The target is a RimK-like ATP-grasp N-terminal domain-containing protein, or possibly one domain of it, from a Candidatus Bathyarchaeota archaeon. The binder is a nanobody, and both chains are numbered sequentially.

Target: MNYKYAVCAQPLIGHIATYKAFFGKCDSNDEKVNEISKKVYETFKIPICKLHMQHVDGETYLCGLQHLTLEEISPSDISAISSHISAILGRGEFN

Starting nanobody: DVQLVESGGGLVQAGGSLGLSCAASGTIGIIILMGWYRQAPGKQREMVATSFGDGNINYADSAKGRFTISRDNAKNTVYLQMNSLKPEDTAVYYCNYIGLGGSIDLAQYWGQGTQVTVSS

The two are predicted to dock like this:
Amino acid sequence: MNYKYAVCAQPLIGHIATYKAFFGKCDSNDEKVNEISKKVYETFKIPICKLHMQHVDGETYLCGLQHLTLEEISPSDISAISSHISAILGRGEFN
Amino acid sequence: DVQLVESGGGLVQAGGSLGLSCAASGTIGIIILMGWYRQAPGKQREMVATSFGDGNINYADSAKGRFTISRDNAKNTVYLQMNSLKPEDTAVYYCNYIGLGGSIDLAQYWGQGTQVTVSS
């Protein structure tokens, strides 16, 4: 199990929010959150994690990345993960 | 780790029926999918039926209307009921499992396969 942390370049002066990220997408309508999540996925190739983000003065910063625990996975998370896996299998891309 | 044990294969006449089962054991975390693939001699392995953790089910066109996948979550077991069998259904049938183990990483597992032979 690999854990990676990103440390904010700024002091923690804003609200820290946590998002579950599946295949580069969070359960959020915030475009900045999802854009960061996509970039993290493209860069690190970690399909299932949680991301800690700071929202300060209309900007959003990645502050950390953690594995989820099995206890943190809800039924709606399973549905989201299943939908991603189904799409990947339909494209012939899952190994 | 997860171990998969298939059973129920055998020889059956065309038009007949056969039920397959696959039990998952070991370190069962969260099941994302269980399903069935098959491989006939000289052919690529192909999907037959998949049961997803969200309740979604996919069938190959060749299986629709004849095969039914079901799951017993208490036993971590997936079933494939095969009706109206044809000689072209002859293949080794493999159980397929994708899940989240204790490490949360996605892992894929395959059974060793069970032979299904449909005689004309």
């Amino acid at each position: 199990m690999n854990y990676k942390y990103a440390v904010c370049a700024q002091p923690l002066i804003g609200h820290i929010a946590t998002y579950k990220a599946f295949f580069g997408k969070c359960d959020s309508n915030d475009e900045k959150v999802n854009e960061i999540s996509k970039k993290v996925y493209e860069t690190f190739k970690i399909p299932i994690c949680k991301l800690h983000m700071q929202h300060v003065d209309g900007e959003t910063y990645l502050c950390g990345l953690q594995h989820l625990t099995l206890e943190e996975i809800s039924p709606s998370d399973i549905s989201a993960i299943s939908s991603h896996i189904s799409a990947i299998l339909g494209r012939g891309e899952f190994n | 780790d997860v171990q998969l044990v298939e059973s129920g294969g055998g020889l059956v006449q065309a038009g007949g029926s056969l039920g397959l089962s696959c039990a998952a054991s070991g370190t069962i975390g969260i099941i994302i999918l269980m399903g069935w693939y098959r491989q006939a001699p000289g052919k690529q392995r192909e999907m037959v039926a998949t049961s997803f953790g969200d309740g979604n089910i996919n069938y190959a066109d060749s299986a629709k209307g004849r095969f039914t996948i079901s799951r017993d979550n208490a036993k971590n077991t997936v079933y494939l009921q095969m009706n109206s069998l044809k000689p072209e259904d002859t293949a080794v049938y493999y159980c397929n499992y994708i899940g989240l183990g204790g490490s949360i990483d996605l892992a894929q597992y395959w059974g060793q396969g069970t032979q299904v032979t449909v005689s004309s």

The site includes the target's helical face from I78 to L89, its H67–I73 segment, and nearby F23, I48 and F94. All structures and binding effects here are a model's predictions, plausible but unmeasured. Each trial is compared with the parent, the best design so far.

The first trial makes G102→R and S103→P in CDR3, where the old residues graze target L70 and H67, respectively. With these mutations, we see tighter predicted binding, and both are kept. R102 lies against L70 and forms a salt bridge with target E71. P103 has no stable contact but may stiffen the loop, so either could contribute.

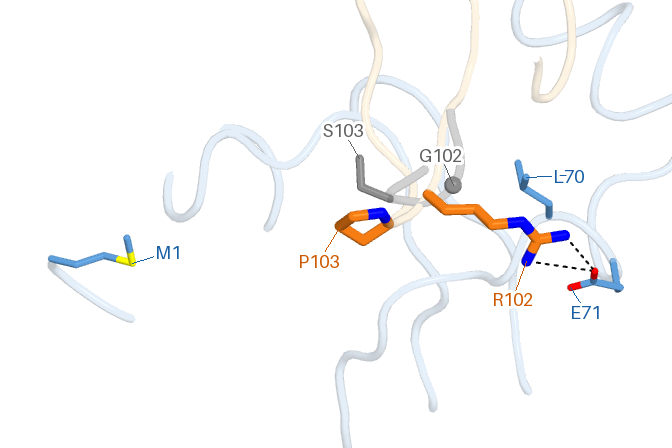
G102→R and S103→P near target L70 and E71, with old side chains gray, new ones orange and target residues blue. Dashes in these pictures mark polar contacts in a single prediction; the text goes by what most predictions agree on, which may be fewer bonds.

Next come D54→E, R102→K and I104→P. D54 hydrogen-bonds to target S79, R102 pairs with E71, and I104 contacts I48 and L68–L70. For this binder, the combination greatly hinders predicted binding. P104 still touches the target, but E54 and K102 disengage, suggesting that preserving charge need not preserve geometry.

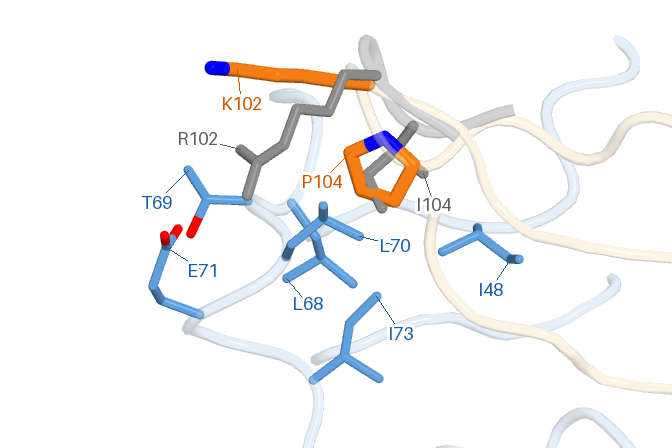
I104→P and R102→K beside target I48, L68, L70 and E71.

I32→S, L100→Y and G101→R replace residues touching the target's I81 and I85, I48, and marginally L70, respectively. Following these mutations, the binder is predicted to bind far more weakly. No reliable pose emerges, though serine plausibly gives up useful hydrophobic contact in CDR1.

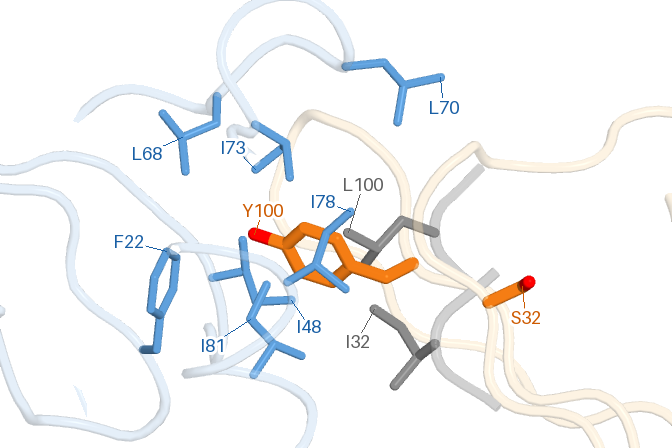
L100→Y and I32→S overlaid on the parent's pose, near target I48, L70 and I81.

I98→F and Q108→L alter residues resting on target F94, while R102→M removes the partner of E71. Bearing these substitutions, the binder has much lower predicted affinity. Its placement is uncertain, so the cause is unclear, but added hydrophobicity alone appears insufficient.

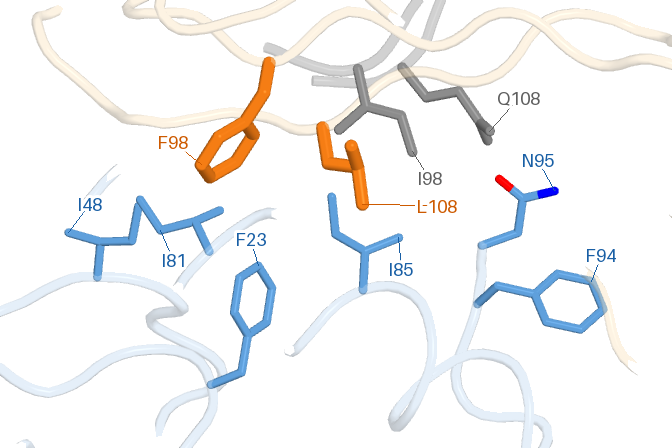
I98→F and Q108→L near target I85, F94 and N95.

The next trial combines F52→S and G53→L in CDR2 with I104→D. F52 covers target S82 and S86, G53 grazes I78 and S82, and I104 meets I48 and L68–L70. Set against the parent, this variant is a far weaker predicted binder. It has no dependable pose; losing an aromatic ring and placing charge among hydrophobic residues are both plausible costs.

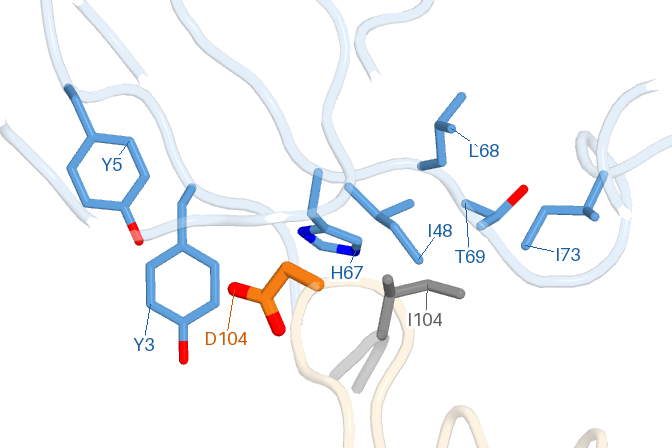
I104→D near target I48, L68, T69 and I73.

I31→L and G53→R change residues that brush target I78, and L106→Y changes one lying against F23 and I48. Predicted binding comes out much weaker than the parent's. R53 reaches I78, but Y106 trades the leucine's partners for I85, and D54 loses its hydrogen bond. Tyrosine may suit this nonpolar patch poorly.

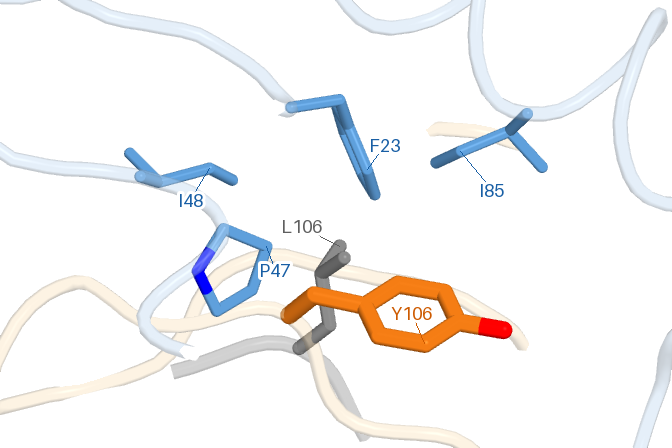
L106→Y among target F23, P47, I48 and I85.

I104→A shortens the side chain on target I48 and L68–L70, while A107→K changes a position without stable contact. Introducing them gives tighter predicted binding, and both carry forward. A104 makes a backbone-to-backbone hydrogen bond with L68, P103 meets H67, and I98 and L106 reach I85. The smaller residue may let CDR3 settle closer, although K107, still without a partner, could act indirectly.

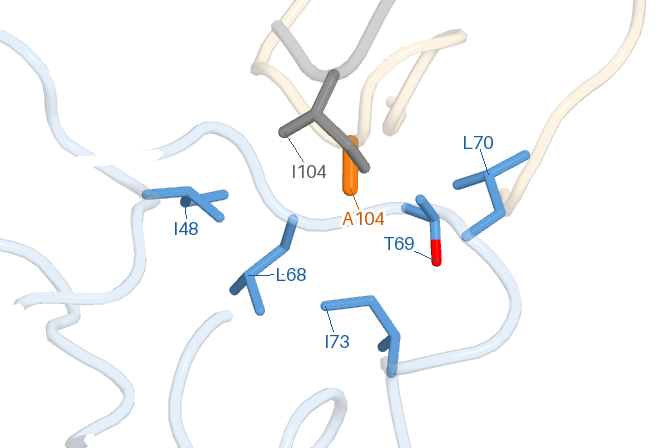
I104→A beside target I48, L68, L70 and I73.

G29→D and L100→Y replace a glycine skimming target L70 and a leucine now resting on I73. The pair strongly hinders predicted binding. D29 touches L70, and Y100 spreads over I48, L70 and I73. It also hydrogen-bonds to the L68 backbone, while A104 loses its bond there, so the ring may displace a better interaction.

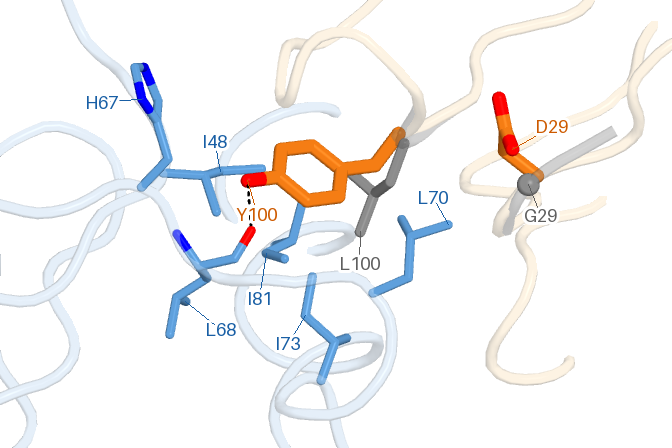
L100→Y and G29→D near target I48, L68, L70 and I73.

P103→N changes the contact with target H67, and L106→F enlarges the residue against F23, P47, I48 and I85. Afterwards, the binder is expected to bind more weakly. F106 adds I81 and F94, but N103 only skims the surface and I98 leaves I85. Crowding or a looser loop could outweigh the added contacts.

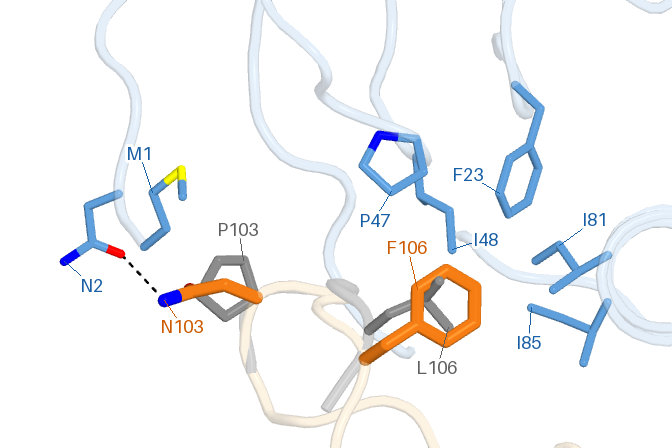
L106→F and P103→N near target N2, F23, I48 and I85.

L33→A trims a residue grazing target I85 and L89, while A104→M extends the one bonded to L68. Bearing both, the binder has essentially unchanged predicted affinity, and the parent stays. A33 makes no stable contact. M104 gains I48 and T69 but loses the backbone bond, perhaps an even exchange.

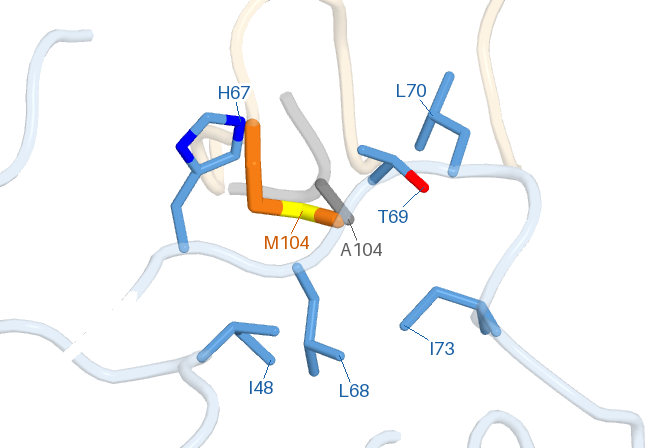
A104→M beside target I48, L68, T69 and I73.

I98→M replaces a residue on target I85 and F94, and G101→A one that brushes L70. This variant is predicted to be about equivalent to the parent and is not kept. A101 stays clear of the target, while M98 retains both partners, suggesting that a flexible nonpolar chain can serve here.

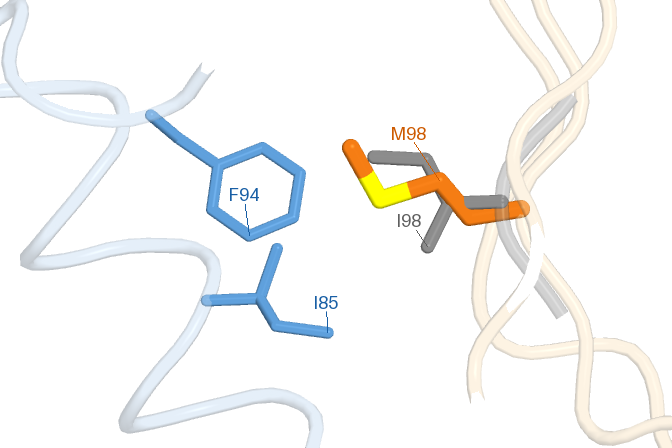
I98→M against target I85 and F94.

F52→D, D54→G and I98→G affect, respectively, contacts with target S82, I85 and S86, a slight touch on S82, and contacts with I85 and F94. Predicted binding comes out far weaker. The pose shifts, D52 merely grazes S82, and neither glycine engages. Stripping hydrophobic cover from around I85 is a likely cause.

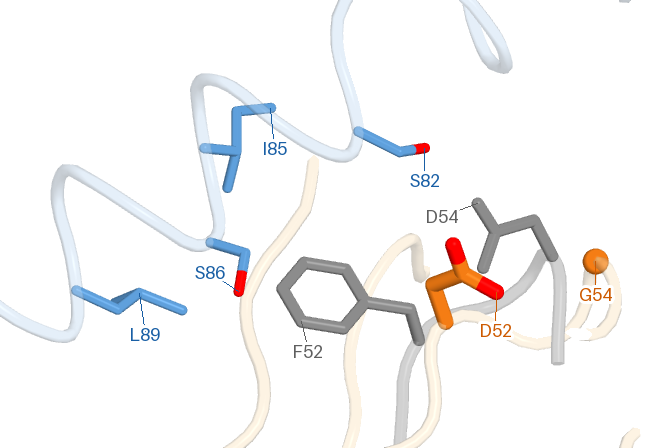
F52→D and D54→G facing target S82, I85, S86 and L89.

I30→P alters a residue on target L70, I73 and I78, and L100→I another on I73. With these, we see much looser predicted binding. P30 keeps L70 and I78, and I100 moves to I48 and L70. Neither now covers I73, which may explain the loss.

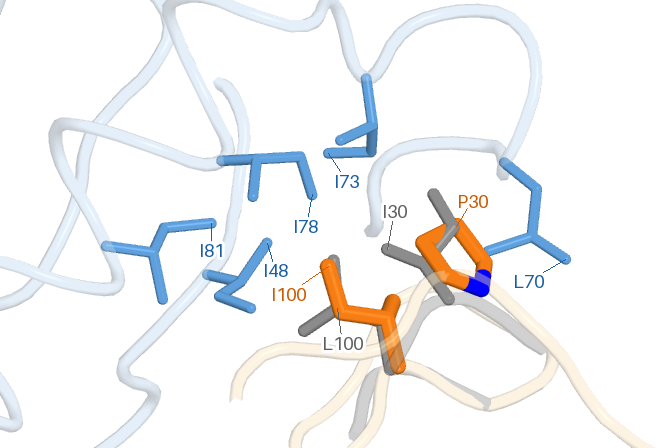
L100→I and I30→P around target I48, L70, I73 and I78.

I32→N changes a residue against target I81, S82 and I85, while Q108→N shortens one that touches F94 and hydrogen-bonds to the N95 backbone. Together they severely hinder predicted binding. The nanobody adopts a different pose, with N32 disengaged and N108 on target F44. As with serine earlier, a polar residue at 32 may fail to hold the helix.

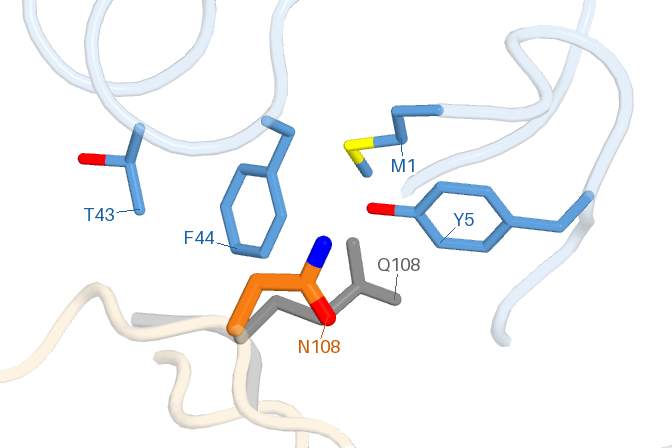
Q108→N near target T43 and F44, with the parent overlaid on the new pose.

F52→W enlarges the ring on target S82, I85 and S86, while G101→V and R102→H replace residues near L70, the latter paired with E71. Following these mutations, the binder is expected to bind about as strongly as before, so the parent stays. W52 reaches L89, V101 has no stable contact, and H102 loses the salt bridge. Either gains offset losses or that bridge matters little.

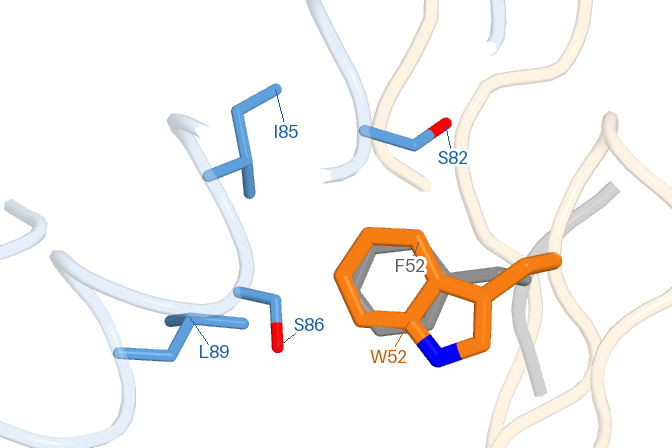
F52→W over target S82, I85, S86 and L89.

The next trial makes L33→A, D54→S and D105→T. L33 skims target I85 and L89, D54 skims S82, and D105 has no stable partner. Bearing these substitutions, the binder is predicted to bind more strongly and becomes the parent. A33 makes no stable contact, but S54 meets S79, T105 meets H67, F52 reaches L89, and binder N58 hydrogen-bonds to S86. Small neutral residues may fit more closely, though no mutation is tested alone.

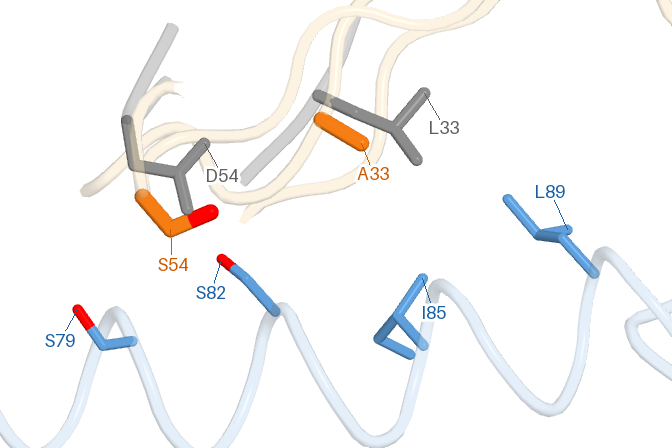
D54→S and L33→A near target S79, S82, I85 and L89.

P103→S removes the proline on target H67, and A104→M replaces the alanine on L68 and I73. This variant is a weaker predicted binder than the parent. M104 again gains I48 and T69 without the backbone bond, and both S103 and T105 are off H67. Since methionine was tolerated in an earlier combination, losing proline is the likelier cost.

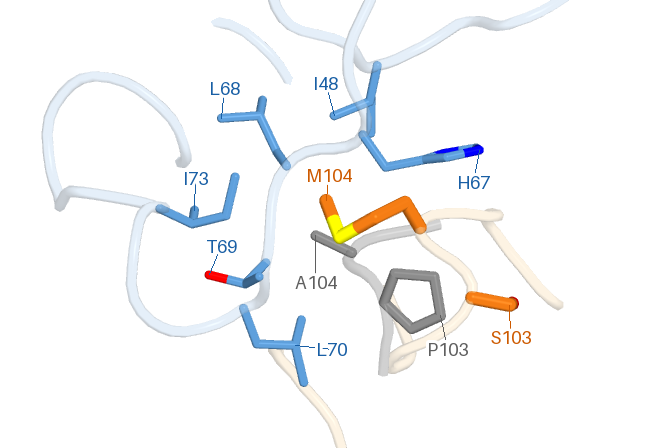
A104→M and P103→S beside target H67, L68, T69 and I73.

I32→L reshapes the residue on target I81 and I85, and G101→H enlarges one grazing L70. Predicted binding comes out weaker than the parent's. L32 gains a backbone hydrogen bond to S82 but leaves I85, while H101 still only grazes L70. Side-chain shape may matter at 32, although CDR3 also loses contacts.

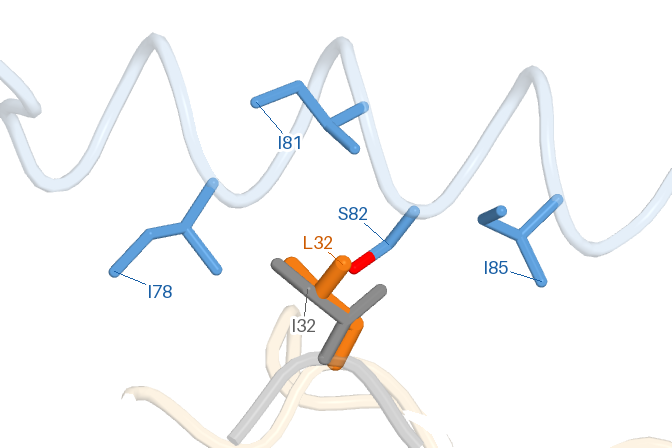
I32→L against target I81, S82 and I85.

The best design carries L33→A, D54→S, G102→R, S103→P, I104→A, D105→T and A107→K. It is predicted to bind far better than the start, with a confidently modelled interface.

Final nanobody: DVQLVESGGGLVQAGGSLGLSCAASGTIGIIIAMGWYRQAPGKQREMVATSFGSGNINYADSAKGRFTISRDNAKNTVYLQMNSLKPEDTAVYYCNYIGLGRPATLKQYWGQGTQVTVSS

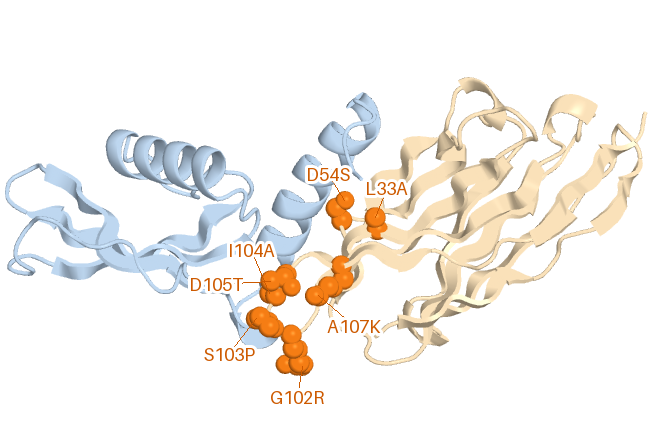
The final complex, with the target pale blue, the binder pale orange and side chains differing from the start as orange spheres.

Against this target, the predictions favor a well-fitted hydrophobic core. Binder I30 and L100 cover target I73, I32 meets I81 and I85, and L106 sits among F23, P47, I48 and I85. Position 52 suits an aromatic ring over the helix from S82 to L89, and 98 suits isoleucine or methionine against F94, beside binder Q108.

Around that core, the predictions favor P103 and T105 at target H67, a compact A104 that permits the backbone bond to L68, and small, neutral S54 at S79. R102 pairs with target E71, though it may be replaceable. Designs fare poorly with polar residues at 32 or 52, tyrosine at 100, aromatic rings at 106, or loss of P103. These mutations all came in combinations, so each is a warning and not an isolated effect.